# Mutations in an antibody Fv against arsenate reductase

The target is bacterial arsenate reductase (glutaredoxin), whose residues carry no prefix: MSDRIVVWHNPRCSKSRNGIKYLDEKGVEYEIRRYLDEPPTVEELKTVLKKLGMSPRELMRTKEAIYRELGLKEVTEDEKLIEAMAEHPRLIERPIVIRGEKAVVARPENRIDEIL

The starting Fv has heavy (H:) and light (L:) chains, each numbered sequentially: VH: EVQLLESGGGLVQPGGSLRLSCAASGFNIDLYRMSWVRQAPGKGLEWVSSIKIYLGDIYYADSVKGRFTISRDNSKNTLYLQMNSLRAEDTAVYYCARRNEFGRRLSGGDMVWGQGTTVTVSS VL: QAVLTQPASLSASPGASASLTCTLRSGLDVGIIAIYWYQQKPGSPPQYLLRYASDSDKQQGSGVPSRFSGSKDASANAGILLISGLQSEDEADYYCMIFYGGRMVFGGGTKLTVL

All structures and binding effects described here are computed predictions, not experimental measurements.

## H:R99K and L:S56K

H:R99 in CDR-H3 forms a salt bridge with E29, and L:S56 in CDR-L2 hydrogen-bonds to D3. With lysine at both positions, the design ranks better and becomes the baseline. H:K99 only grazes E29 and L:K56 hardly reaches M1, so the contacts do not explain the gain.

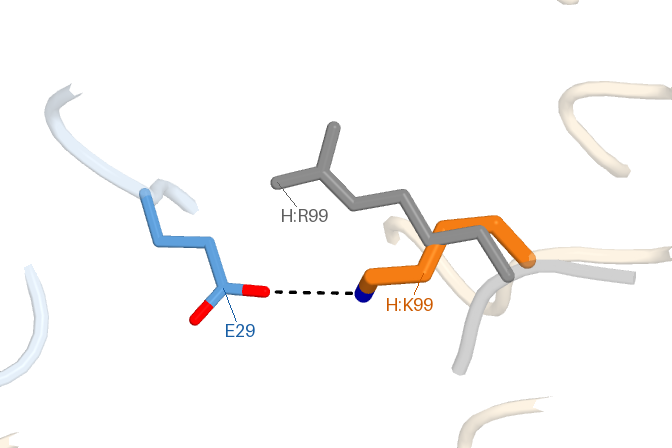
H:R99K beside E29, with the old side chain gray, the new one orange and the target blue. Each close-up shows one of several predicted models, with close polar atoms joined by dashes; a bond that most other predictions lack is treated as absent in the text.

## H:G103Y

Tyrosine replaces H:G103, a CDR-H3 glycine that just brushes E31 in the baseline. The design ranks far better, and the mutation is carried forward. H:Y103 lies against the strand residues V6 and R33, both it and H:E101 gain backbone-to-backbone hydrogen bonds with I32, and H:F102 reaches R34. The ring probably covers surface that glycine leaves bare, while a less flexible loop may pair more readily with the strand.

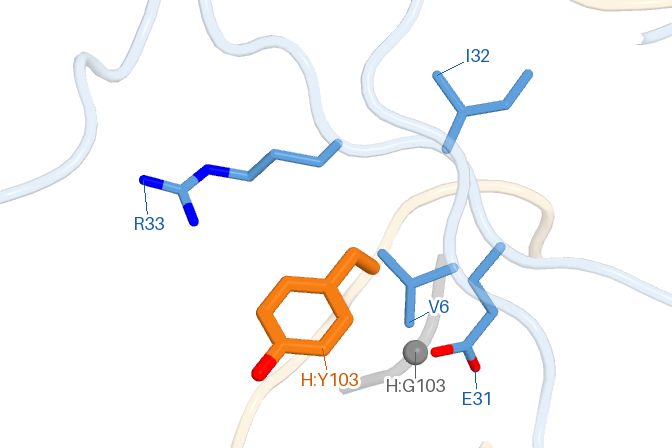
H:G103Y with V6, E31, I32 and R33, the old binder superimposed on the new pose.

## H:K99N and H:Y103L

Asparagine replaces H:K99, now salt-bridged to E29, and leucine replaces H:Y103 against V6 and R33. This pair ranks far worse and is dropped. H:N99 has no lasting contact, H:L103 only skims I32, and H:E101 loses its backbone bond. The loop appears to loosen from the strand, though either mutation could be responsible.

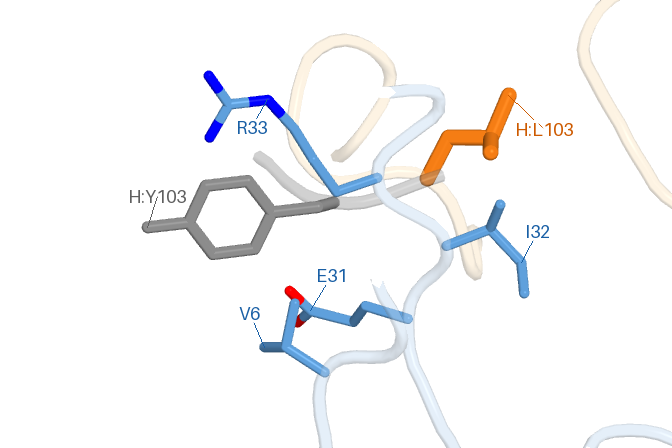
H:Y103L with V6, E31, I32 and R33.

## H:K52R and H:L106R

H:K52 in CDR-H2 makes a salt bridge with D24 and a hydrogen bond to Y30, whereas H:L106 in CDR-H3 has no stable contact. Changing both to arginine gives a design that ranks better and becomes the baseline. H:R52 keeps both partners, H:R106 pairs with E31 despite nearby R4, and H:L55 now meets I32. Arginine's broad guanidinium group may suit these acidic sites, but the two contributions are not separated.

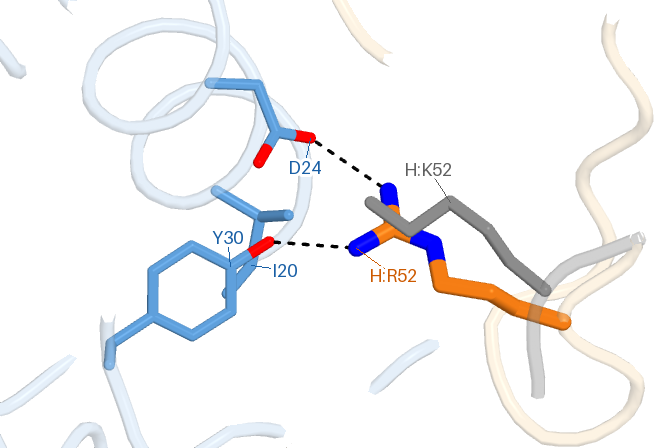
H:K52R with I20, D24 and Y30.

## H:R105Y and L:I33S

H:R105 in CDR-H3, close to the similarly charged R34, becomes tyrosine, while L:I33 in CDR-L1, resting on G27, becomes serine. The result ranks worse, and the baseline stands. H:Y105 finds no steady partner and L:S33 scarcely reaches G27. Lost packing over the glycine may outweigh any relief of repulsion.

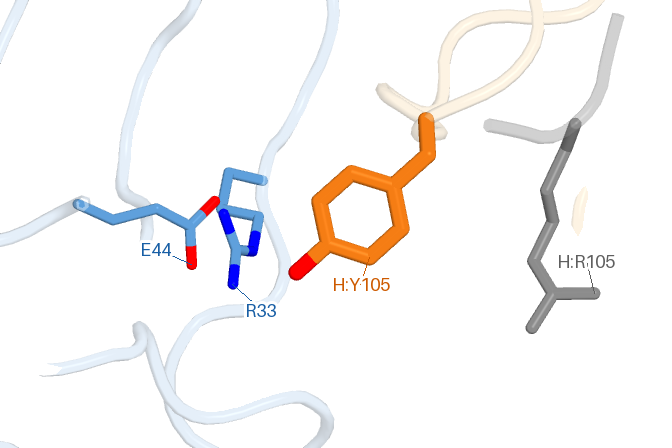
H:R105Y with R33 and E44, the old binder superimposed on the new pose.

## L:D57A

Alanine replaces L:D57 in CDR-L2, which forms a salt bridge with R4 but also lies near the acidic D3. The design ranks about the same and is not kept. L:A57 sits against both residues, and L:K56 gains packing with D3. Losing an attraction and a repulsion together plausibly leaves little net change.

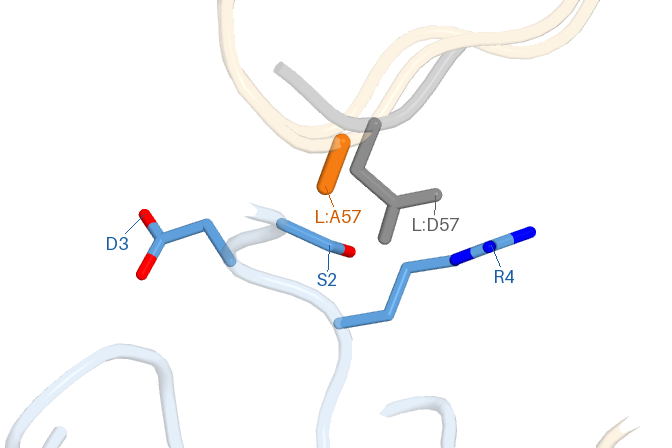
L:D57A with S2, D3 and R4.

## H:E101R and H:F102S

In CDR-H3, H:E101 bonds to the I32 backbone and H:F102 packs against I32 and R34. Mutated to arginine and serine respectively, they yield a design that ranks far worse and is discarded. Both new residues touch the strand only faintly, and H:Y103 leaves V6 while gaining contacts with I32 and E38. Lost hydrophobic bulk, the charge reversal or both may displace the loop.

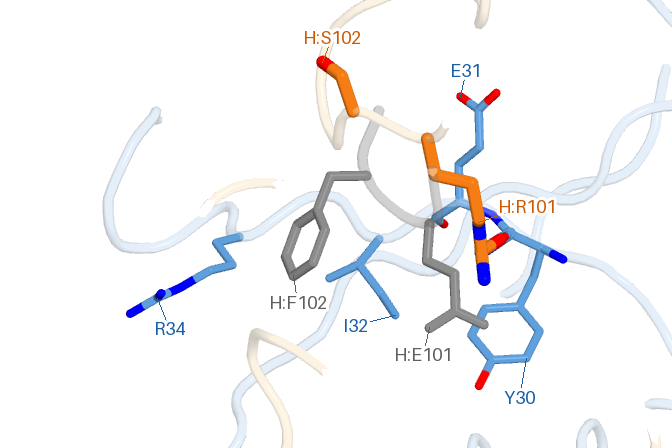
H:F102S and H:E101R with Y30, E31, I32 and R34.

## H:N100D and L:G101L

H:N100 in CDR-H3, which has no persistent contact, becomes aspartate, and L:G101 in CDR-L3, bonded to the D24 backbone, becomes leucine. The ranking hardly moves, so the baseline is retained. H:D100 remains unengaged, while L:L101 keeps the bond and adds packing with E25. A main-chain interaction can survive a change of side chain, which may explain the tolerance.

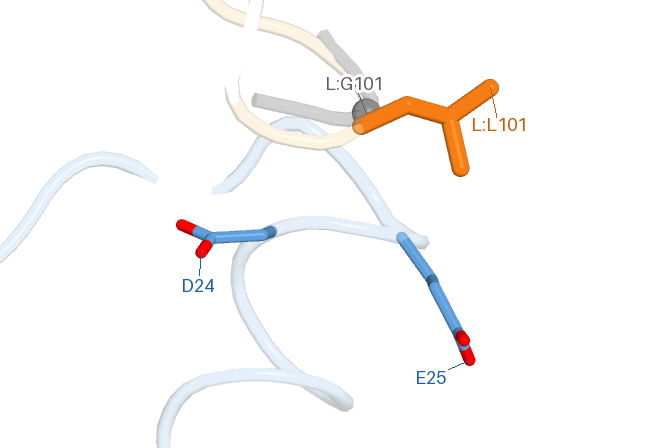
L:G101L with D24 and E25.

## L:R51D

This mutation reverses the charge of framework residue L:R51, which pairs with E29 and lies near R4. The design ranks about level with the baseline and is not adopted. L:D51 loses the salt bridge and only grazes R4, while L:K56 gains packing with D3. Reduced repulsion from R4 may offset the loss.

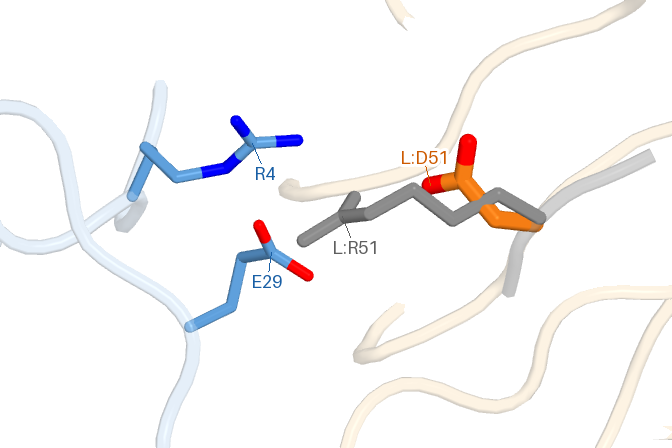
L:R51D with R4 and E29.

## H:E101F

Phenylalanine replaces H:E101, whose contact with I32 runs through the backbone. The design ranks worse, and glutamate stays. H:F101 preserves the bond and even packs against I32, so the contacts do not account for the decline. Glutamate may help balance the charge of this otherwise basic loop.

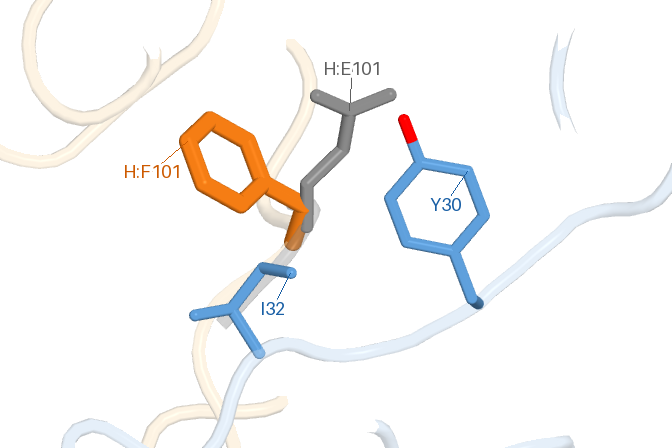
H:E101F with Y30 and I32.

## H:R106Y and L:I33L

Tyrosine replaces H:R106, the partner of E31, and leucine replaces L:I33 over G27. Together they rank about the same, and neither is kept. H:Y106 makes no stable contact, L:L33 still covers G27, and L:Y100 reaches K26. The E31 salt bridge seems dispensable, perhaps because it comes with repulsion from R4.

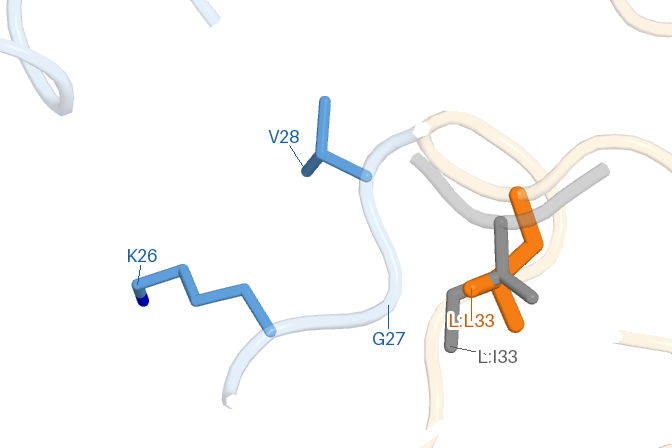
L:I33L with K26, G27 and V28.

## H:F102L

H:F102, lying against I32 and R34, becomes leucine. The rank is essentially unchanged, and the baseline keeps phenylalanine. H:L102 touches the same two residues, suggesting that hydrophobic bulk matters more here than aromaticity.

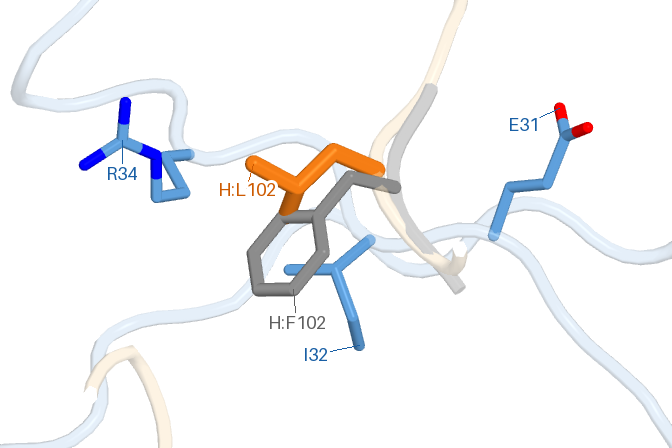
H:F102L with E31, I32 and R34.

## H:R106L and L:K56S

Two positions revert to their starting residues: H:R106, paired with E31, and L:K56, whose backbone now bonds to S2 and D3. This design ranks on a par with the baseline, which stays in place. H:L106 loses the salt bridge, while L:S56 still hydrogen-bonds to S2 and D3. The earlier paired gains may therefore owe more to H:R99K and H:K52R, although neither is tested alone.

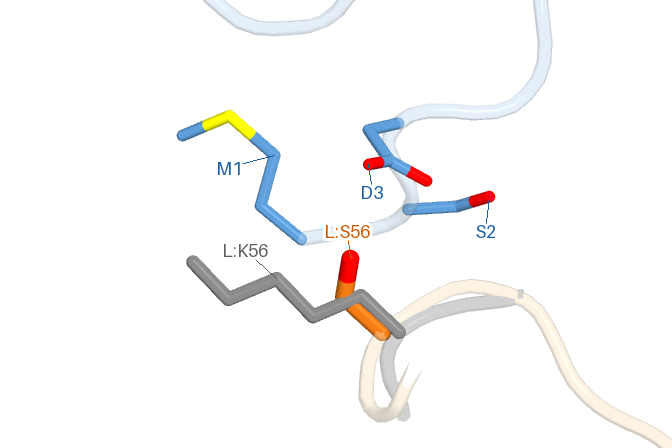
L:K56S with M1, S2 and D3.

## H:Y103H

Histidine replaces H:Y103, which covers V6 and R33 and bonds to the I32 backbone. The design ranks about equally, and tyrosine is retained. H:H103 preserves these interactions and adds packing and a hydrogen bond with E31. A smaller flat ring apparently serves the same role.

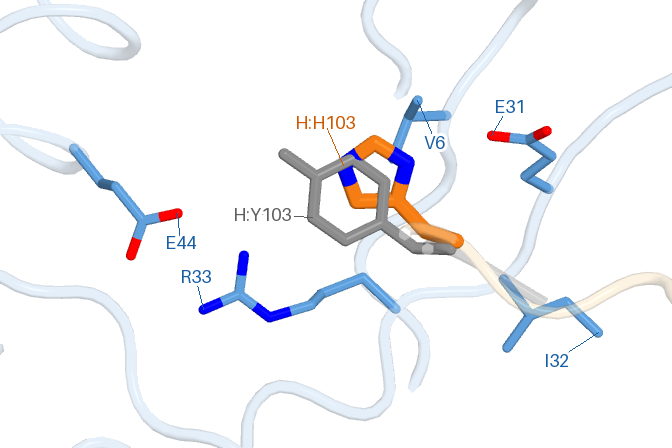
H:Y103H with V6, E31, I32, R33 and E44.

## H:N100K and H:Y103M

Lysine replaces the unengaged H:N100, and methionine replaces the H:Y103 ring over V6 and R33. The combination ranks worse and is set aside. H:K100 gains a salt bridge with E31 and H:M103 keeps tyrosine's partners, so the contacts offer no explanation. Methionine's flexibility or extra positive charge in the loop could be responsible.

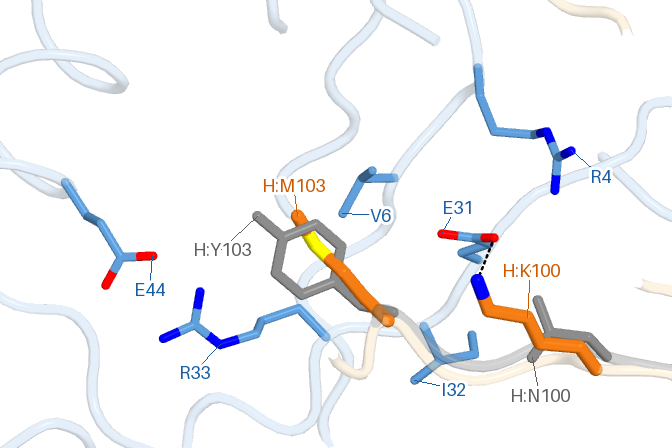
H:Y103M and H:N100K with R4, V6, E31, I32, R33 and E44.

## What the predictions favor

The best design carries H:K52R, H:R99K, H:G103Y, H:L106R and L:S56K, and ranks far better than the start: VH: EVQLLESGGGLVQPGGSLRLSCAASGFNIDLYRMSWVRQAPGKGLEWVSSIRIYLGDIYYADSVKGRFTISRDNSKNTLYLQMNSLRAEDTAVYYCARKNEFYRRRSGGDMVWGQGTTVTVSS VL: QAVLTQPASLSASPGASASLTCTLRSGLDVGIIAIYWYQQKPGSPPQYLLRYASDKDKQQGSGVPSRFSGSKDASANAGILLISGLQSEDEADYYCMIFYGGRMVFGGGTKLTVL

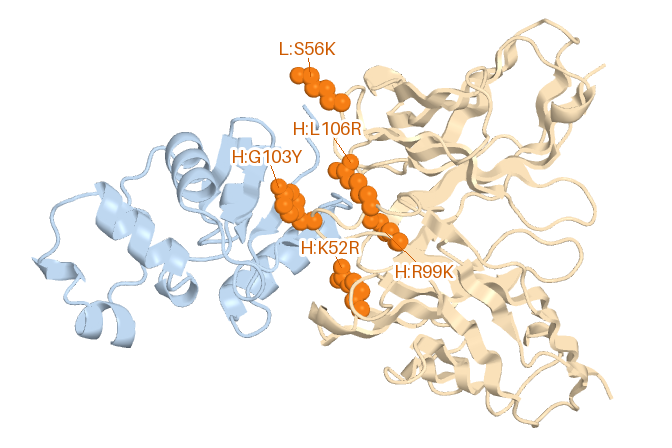
The final complex, with the target pale blue, the binder pale orange and side chains that differ from the start as orange spheres.

In this confidently predicted interface, CDR-H3 runs along the target's strand, with H:E101 and H:Y103 bonded to the I32 backbone. The predictions favor a flat ring, tyrosine or histidine, at H:103 over V6 and R33. They also favor a hydrophobic residue, phenylalanine or leucine, at H:102, and glutamate at H:101.

Around this core, the favored designs place arginine at H:52 against D24 and lysine at H:99 against E29. Isoleucine or leucine at L:33 covers G27. L:I32, L:Y36 and L:S54 add modelled contacts, but their preferences are untested. The salt bridges from H:106, L:51 and L:57, each beside a like charge on the target, appear replaceable.

The predictions disfavor glycine at H:103 and phenylalanine at H:101. Paired mutations also argue, less directly, against asparagine at H:99, lysine at H:100, arginine at H:101, serine at H:102 or L:33, leucine or methionine at H:103, and tyrosine at H:105. The largest losses in predicted binding accompany disrupted backbone pairing with I32, and an added contact alone does not ensure a better rank.